The site on this target, a DUF2147 domain-containing protein from a Leptospiraceae bacterium, poses a mixed chemical problem. Greasy strand residues lie beside loops crowded with acids, and lysines and an arginine stand among them. A binder must bury oily side chains without stranding charges, and must satisfy polar groups around the edge. How should a small helical protein divide that work? Every structure and outcome here is computed, not measured: models generate the interfaces, and the effects on binding are predicted by scoring them.

Target sequence: MKSCFKRSNVRASLVLFVFFVSASLPAQTPVGVWQTIGDKGEDKGKVLSHIQIYEYDGKIGAKVAKLLKDPDAKCHADCPGNKANAPILGMNIMWGLKKTGDSKWEGEMLDPEDGLVYNCILSVNGNKLTVRGYDRFSPVSRTQTWLRLN

Starting binder, the first baseline: MSLVEEAKELLRRIGFFFFDPLRREAMRAVEEGKVDPELAKRLLENYKDDPDITEEDIEFLRKIASQ

In silico complex, binder last:
Amino acid sequence: MKSCFKRSNVRASLVLFVFFVSASLPAQTPVGVWQTIGDKGEDKGKVLSHIQIYEYDGKIGAKVAKLLKDPDAKCHADCPGNKANAPILGMNIMWGLKKTGDSKWEGEMLDPEDGLVYNCILSVNGNKLTVRGYDRFSPVSRTQTWLRLN
Amino acid sequence: MSLVEEAKELLRRIGFFFFDPLRREAMRAVEEGKVDPELAKRLLENYKDDPDITEEDIEFLRKIASQ
Repeated sequence: MKSCFKRSNVRASLVLFVFFVSASLPAQTPVGVWQTIGDKGEDKGKVLSHIQIYEYDGKIGAKVAKLLKDPDAKCHADCPGNKANAPILGMNIMWGLKKTGDSKWEGEMLDPEDGLVYNCILSVNGNKLTVRGYDRFSPVSRTQTWLRLN
Repeated sequence: MSLVEEAKELLRRIGFFFFDPLRREAMRAVEEGKVDPELAKRLLENYKDDPDITEEDIEFLRKIASQ
């Protein structure tokens, strides 16, 4: 007497792995291309340049990727080394930036208009980059907001 | 402080980092000792509402602009 075999219904529980690609807020990096926006006078509200911020050797640097108003502009005669009187387009203007806080990087930047190197602080908030330049021995500091292009 | 040094300090306080062509032009002129009325008029027109410009700076520029 052969026993009747019941049809076994195997429930395959398909565990759907929902990959939350956590829309990580990886926008806490200064790396990318940024627009500089004039904040005074006849240039107010105008895009003046594109700055490419990049990583190298665990540090952050920046170079001038585009100049909109004066594409043939040259660095001041007092600019360091072979940057003196050199074209600003393509020039490295920030270097040695290291992360010092959650969304903060600190290093040096060149102002090509006076040829002086300042301490700089970058603070990232999404598509906004706060750039602060200051000289340790002067009360002068300036702060700008750049807008992410890429 | 000399006229040149006062103008340099003013220019370092105002304007925009990078690519402020007027500020760059002004700095070069001041360093050559060429602080002339036309430059002063342009600086007043473009920077009079700068948050870092003082009334003393404005009066300094006005005196030059009237020469």

## Arginine 24 to tyrosine

Problem: Residue 24 of the binder sits on helix 2. What happens when a long, charged side chain there gives way to an aromatic ring with a hydroxyl?

Solution: The replacement is predicted to improve binding, and it joins the baseline. Arg24 forms a salt bridge with target Asp70 and packs against Glu113. Tyr24 gives up the salt bridge, keeps Glu113, and adds packing on Ala73 and a hydrogen bond to the backbone of Lys74. Probably the ring's mix of greasy and polar character suits this patch.

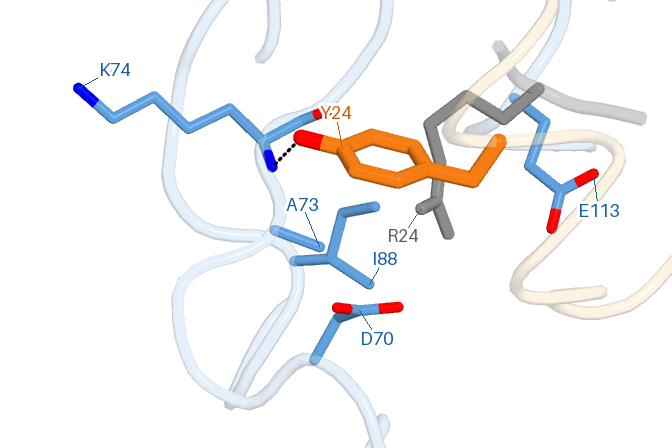
Arginine 24 to tyrosine, with the old side chain in gray, the new one in orange, and target residues Asp70, Ala73, Lys74, Ile88 and Glu113 in blue. Dashes in these pictures mark polar contacts in a single prediction; a bond that most other predictions lack is treated as absent in the text.

## Tyrosine 47 to glutamate

Problem: Tyr47 lies on the binder's helix 3. Could an acid do better here than an aromatic ring?

Solution: This variant ranks lower, so Tyr47 stays. In the baseline its ring rests against target Lys40. The model does not place Glu47 with confidence, so no replacement contact can be read. An opposite charge near a lysine sounds attractive, but it may not make up for the lost ring surface.

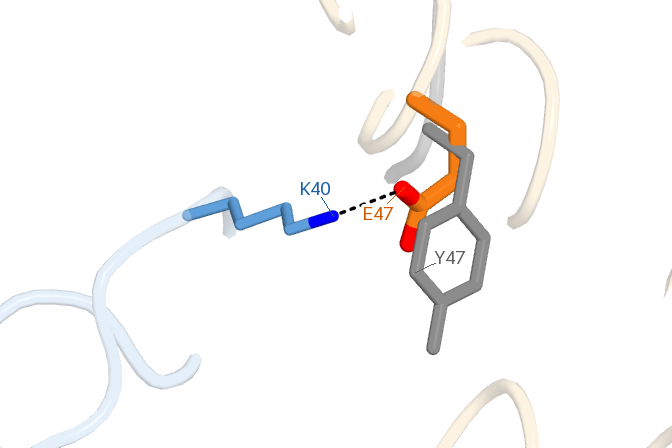
Tyrosine 47 to glutamate, shown beside target Lys40.

## Tyrosine 24 to asparagine

Problem: Return to helix 2, where the baseline now carries Tyr24. Is a small polar amide enough at this position?

Solution: No; the predicted effect is strongly negative, and Tyr24 is retained. Tyr24 packs on target Ala73 and Glu113 and hydrogen-bonds to the backbone of Lys74. Asn24 has no reliable modelled position. Its small size is a likely handicap, since it offers far less surface than tyrosine.

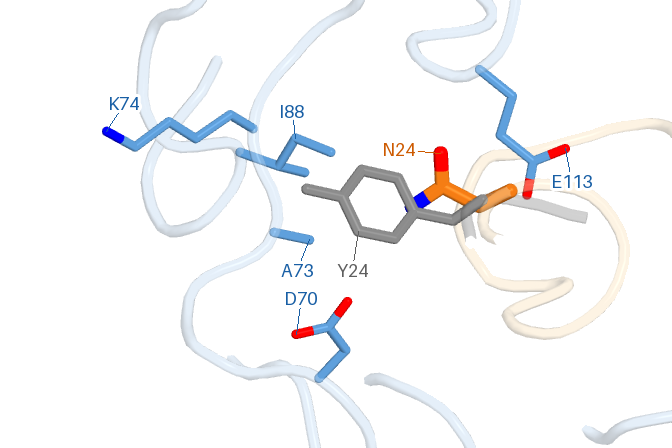
Tyrosine 24 to asparagine, with target Asp70, Ala73, Lys74, Ile88 and Glu113.

## Phenylalanine 18 to valine

Problem: Phe18 belongs to a run of four phenylalanines in the loop before helix 2. What does trimming this one to valine do?

Solution: The variant is a far better predicted binder and becomes the baseline. Phe18 packs on target Ile93, Met94, Met109 and Trp146. Val18 keeps Ile93, reaches Ile51, and its backbone hydrogen-bonds to Ser49. Elsewhere, the backbone of Tyr24 gains a hydrogen bond to Glu113, while Arg12 and Glu31 each lose one to the target's backbone. A smaller greasy side chain may simply fit this spot better.

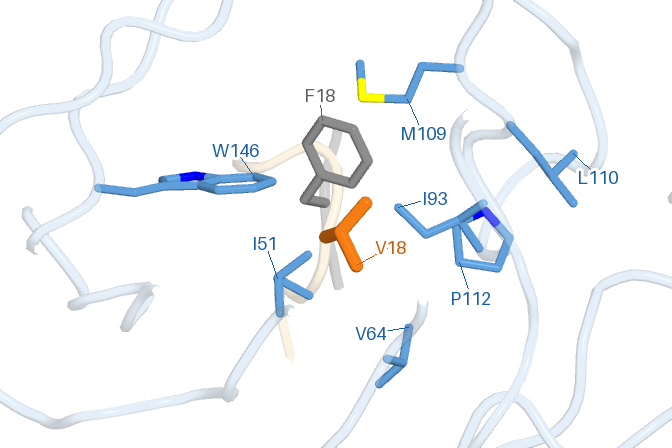
Phenylalanine 18 to valine, among target Ile51, Val64, Ile93, Met109, Leu110, Pro112 and Trp146.

## Phenylalanine 16 to leucine

Problem: Phe16 opens the same loop. Does this position need an aromatic ring, or will a flexible aliphatic chain serve?

Solution: Leucine ranks higher and is carried forward. Phe16 touches target Ile37, Asp39 and Gln144; Leu16 keeps only Gln144. The contacts therefore do not explain the gain, a reminder that a wider footprint is not always a better predicted one.

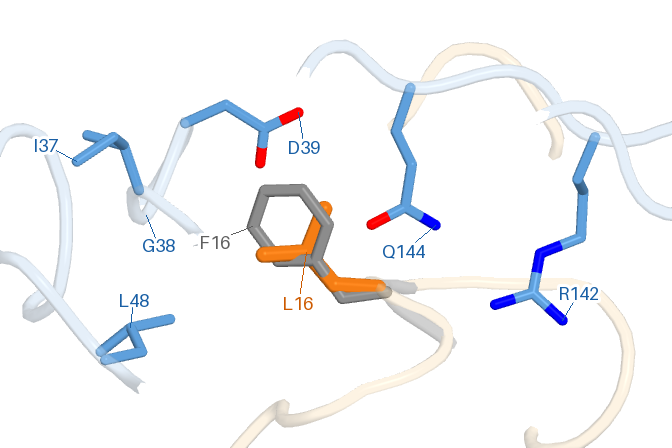
Phenylalanine 16 to leucine, near target Ile37, Gly38, Asp39, Leu48, Arg142 and Gln144.

## Arginine 23 to phenylalanine

Problem: Arg23 stands on helix 2, beside Tyr24. Can a large hydrophobic ring replace its positive charge?

Solution: The variant is a much poorer predicted binder, and Arg23 remains. Arg23 makes salt bridges with target Asp111, Glu113 and Asp114, despite having the like-charged Arg142 nearby. Phe23 gets no trustworthy placement. The likely cost is charge: a phenylalanine cannot pair with those acids.

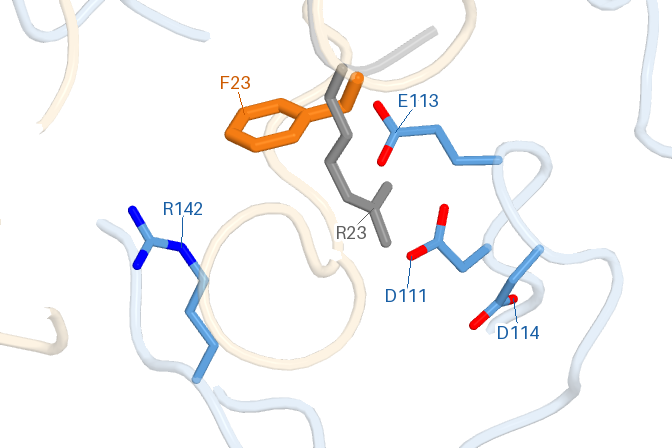
Arginine 23 to phenylalanine, facing target Asp111, Glu113, Asp114 and Arg142.

## Proline 21 to leucine

Problem: Pro21 begins helix 2. Would leucine, equally greasy but more flexible, do the same job?

Solution: The replacement is predicted to impair binding severely, so the proline is kept. Pro21 packs on target Leu48 and Lys69, whereas the pose of Leu21 is too uncertain to interpret. Since both residues are hydrophobic, the loss of proline's rigidity is a plausible cause, though the contacts cannot confirm it.

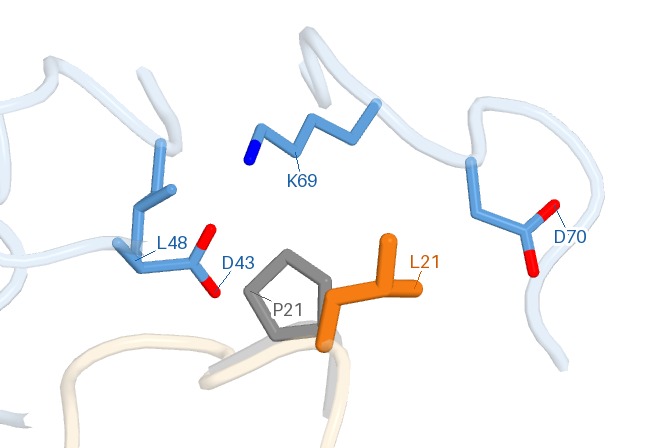
Proline 21 to leucine, with target Asp43, Leu48, Lys69 and Asp70.

## Phenylalanine 19 to isoleucine

Problem: Phe19 ends the phenylalanine run of the starting loop. If trimming is possible in this loop, is it possible here too?

Solution: Isoleucine ranks lower, and Phe19 stays in the baseline. The ring packs on target Leu67, Asp70, Ala73, Ile88 and Glu113. Ile19 holds on to Leu67 and Ile88 but loses the others. The smaller side chain probably covers too little of this surface.

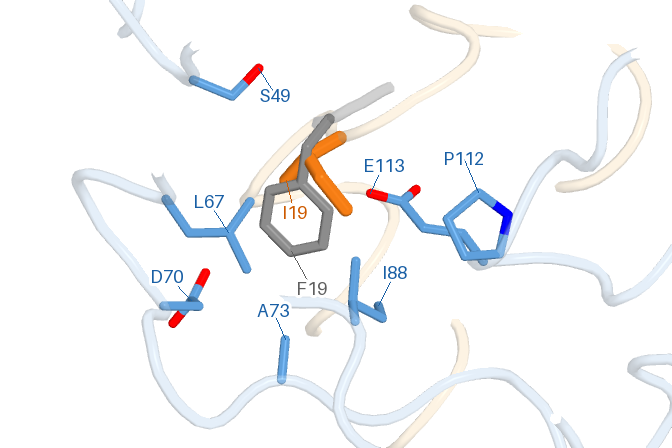
Phenylalanine 19 to isoleucine, amid target Ser49, Leu67, Asp70, Ala73, Ile88, Pro112 and Glu113.

## Tyrosine 24 to histidine

Problem: Histidine is also aromatic and also polar. Can it stand in for Tyr24?

Solution: The predicted effect is strongly negative, and tyrosine holds its place. His24 still packs on target Ala73 and Glu113, but the side chain's hydrogen bond to the Lys74 backbone disappears, as does the backbone's hydrogen bond to Glu113. Phe19 also loses packing on Ile88 and Glu113. The missing hydrogen bonds are a reasonable explanation, since the direct packing survives.

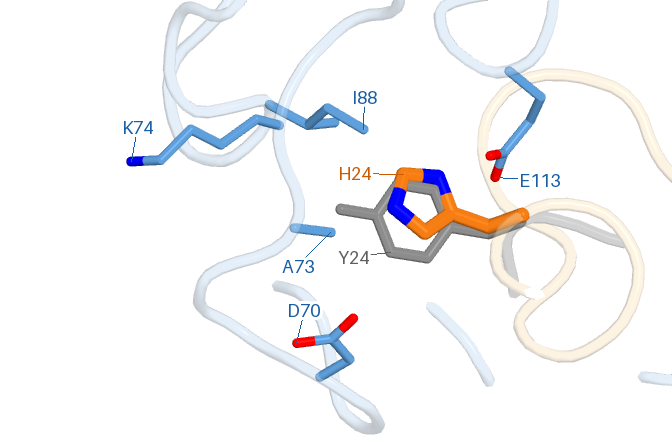
Tyrosine 24 to histidine, near target Asp70, Ala73, Lys74, Ile88 and Glu113.

## Tyrosine 24 to arginine

Problem: Arginine is the original residue at this position, but the loop has changed since. How does it fare in the present baseline?

Solution: It is a far poorer predicted binder, so Tyr24 stays. Arg24 packs on target Ala73 and Glu113, as tyrosine does, but lacks tyrosine's hydrogen bonds to Lys74 and Glu113. Arg28 picks up a bond to the Lys74 backbone, while Phe19 gives up Asp70 and Ala73 for Ser49. Again, lost hydrogen bonding may matter more than retained packing.

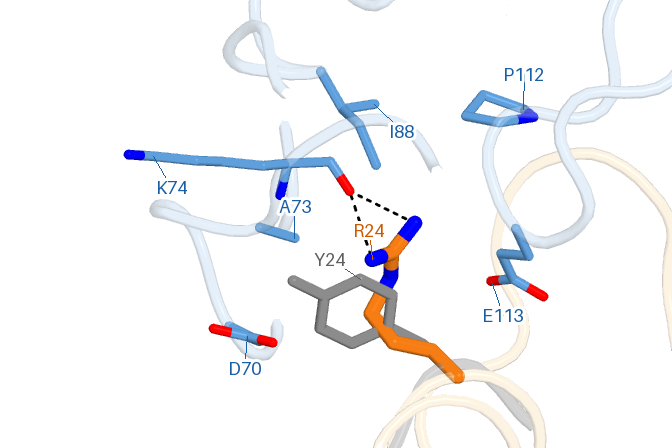
Tyrosine 24 to arginine, with target Asp70, Ala73, Lys74, Ile88, Pro112 and Glu113.

## Arginine 12 to tyrosine

Problem: Arg12 sits near the end of helix 1. Would the tyrosine that serves at position 24 also serve here?

Solution: The variant ranks far lower, and Arg12 is kept. Both side chains pack on target Asp114, but tyrosine brings no positive charge to that acid, which may count against it. Farther off, Phe19 loses Ile88 and Glu113, and the backbone of Tyr24 loses its hydrogen bond to Glu113.

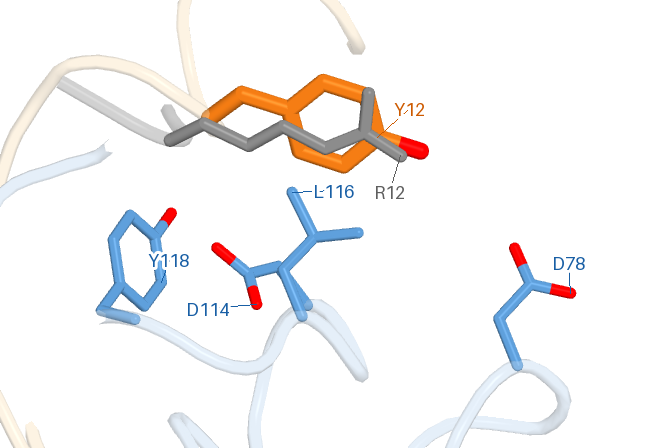
Arginine 12 to tyrosine, beside target Asp78, Asp114, Leu116 and Tyr118.

## Leucine 16 to isoleucine

Problem: Leucine and isoleucine contain the same atoms, branched differently. Does the loop notice the difference at position 16?

Solution: In the predictions it does, sharply: isoleucine is expected to impair binding by a large margin, and Leu16 remains. Yet each side chain packs on target Gln144, and no other contact changes. The listed contacts leave this result unexplained; side-chain shape is the obvious suspect, but only a suspect.

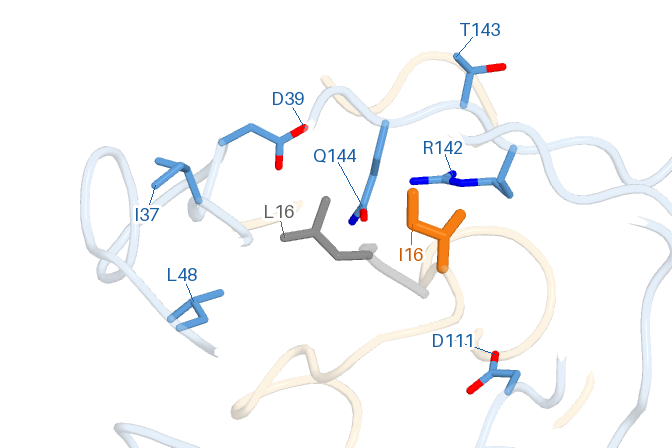
Leucine 16 to isoleucine, around target Ile37, Asp39, Leu48, Asp111, Arg142, Thr143 and Gln144.

## Aspartate 52 to asparagine

Problem: Asp52 lies in the loop after helix 3. What changes when its negative charge becomes a neutral amide of nearly the same size?

Solution: The predicted effect is positive, and Asn52 enters the baseline. Asp52 only grazes target Ser141 and Arg142. Asn52 packs on Val140 and hydrogen-bonds to the backbone of Ser141, which probably helps. Arg13 also gains packing on Val140, and the backbone of Val18 bonds to Ser49, while that of Gly15 releases Arg142.

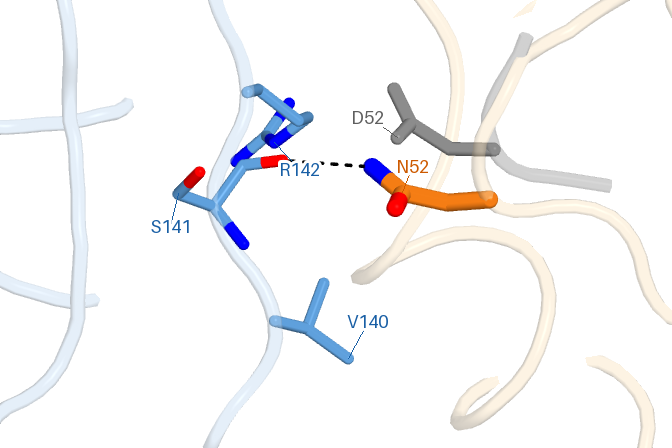
Aspartate 52 to asparagine, next to target Val140, Ser141 and Arg142.

## Arginine 23 to threonine

Problem: Suppose Arg23 is replaced by something small and polar instead of large and greasy. Is polarity alone sufficient?

Solution: Threonine is a poorer predicted binder, so arginine stays. Thr23 hydrogen-bonds to target Glu113 but cannot reproduce the salt bridges to Asp111, Glu113 and Asp114. Lost charge pairing is again the likely reason, though contacts of Val18 and Phe19 shift as well.

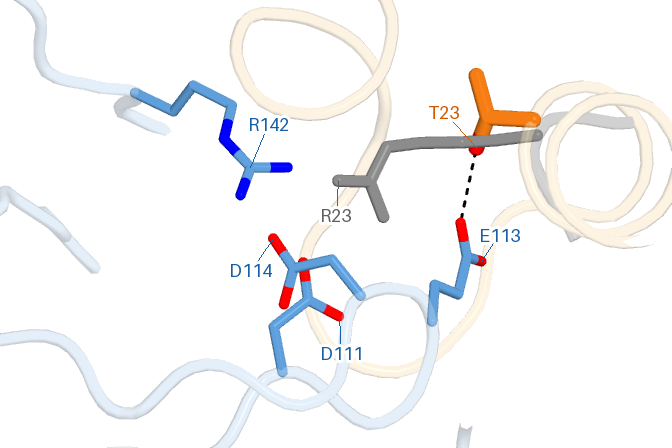
Arginine 23 to threonine, with target Asp111, Glu113, Asp114 and Arg142.

## Aspartate 20 to phenylalanine

Problem: Asp20 sits in the loop near a target acid, Asp43. Does exchanging its charge for a greasy ring bring relief?

Solution: The variant ranks lower, and Asp20 is retained. The backbone hydrogen bond to target Glu113 persists, and the like-charge approach to Asp43 is gone. But the loop's contacts rearrange: Leu16 trades Gln144 for Tyr118, and Phe17 loses Asp111. That disturbance may outweigh the relief, although the contacts do not settle it.

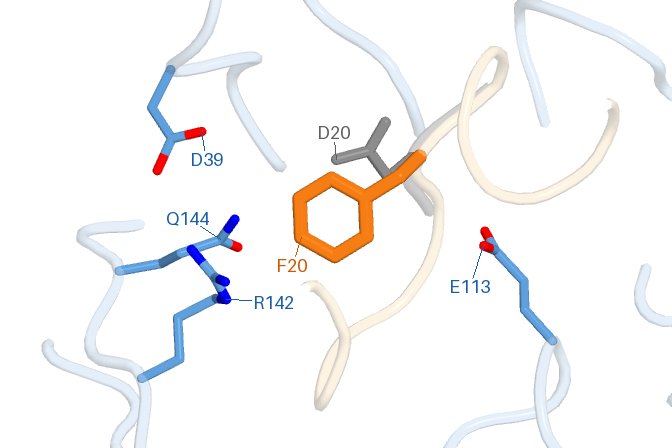
Aspartate 20 to phenylalanine, near target Asp39, Glu113, Arg142 and Gln144.

## Glutamate 31 to aspartate

Problem: Glu31 is on helix 2. Does shortening this acid, while keeping its charge, matter?

Solution: The predicted effect is essentially neutral, so the baseline keeps Glu31. Either acid hydrogen-bonds to target His76, and Asp31 also packs on it. Elsewhere, the salt bridge to Lys40 passes from Asp50 to Asp20. Preserving the acid's hydrogen bond probably explains why so little changes.

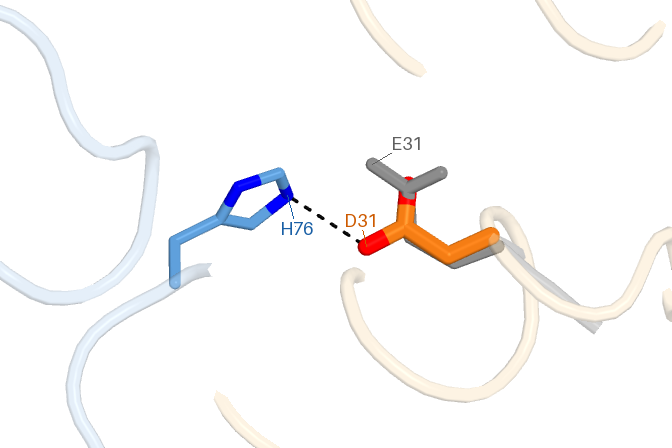
Glutamate 31 to aspartate, beside target His76.

## What this target wants

The last baseline is the overall best. It carries tyrosine at 24, valine at 18, leucine at 16 and asparagine at 52, and is predicted to bind far better than the starting design.

Final design: MSLVEEAKELLRRIGLFVFDPLRYEAMRAVEEGKVDPELAKRLLENYKDDPNITEEDIEFLRKIASQ

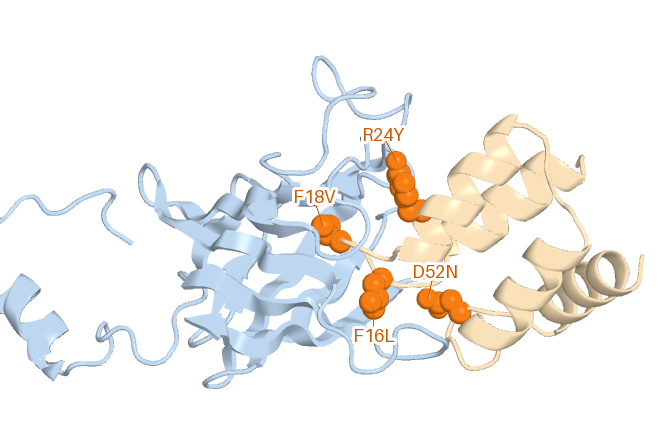
The whole final complex, with the target in pale blue, the binder in pale orange, and the side chains that differ from the start as orange spheres.

The predictions favor a loop of fitted hydrophobic residues, not uniformly large ones. Position 19 wants a broad aromatic ring over target Leu67, Ala73 and Ile88. Position 18 prefers valine to phenylalanine, and position 16 prefers leucine to both phenylalanine and isoleucine, for reasons the contacts leave open. Proline is favored over leucine at 21.

On helix 2, position 24 wants tyrosine, which combines packing on Ala73 and Glu113 with a hydrogen bond to the Lys74 backbone; asparagine, histidine and arginine all rank far lower there. Position 23 wants a positive charge facing Asp111, Glu113 and Asp114, and both uncharged replacements rank lower. Arginine is also favored over tyrosine at 12, near Asp114.

Around the edge, tyrosine at 47 suits Lys40 better than glutamate, asparagine at 52 suits the Val140 and Ser141 stretch better than aspartate, and either acid serves at 31 beside His76. At position 20, aspartate outranks phenylalanine despite the nearby Asp43.

What should a designer avoid? Removing positive charge opposite the acidic cluster, shrinking the ring at 19, and assuming that more contact, or a similar side chain, must mean better predicted binding.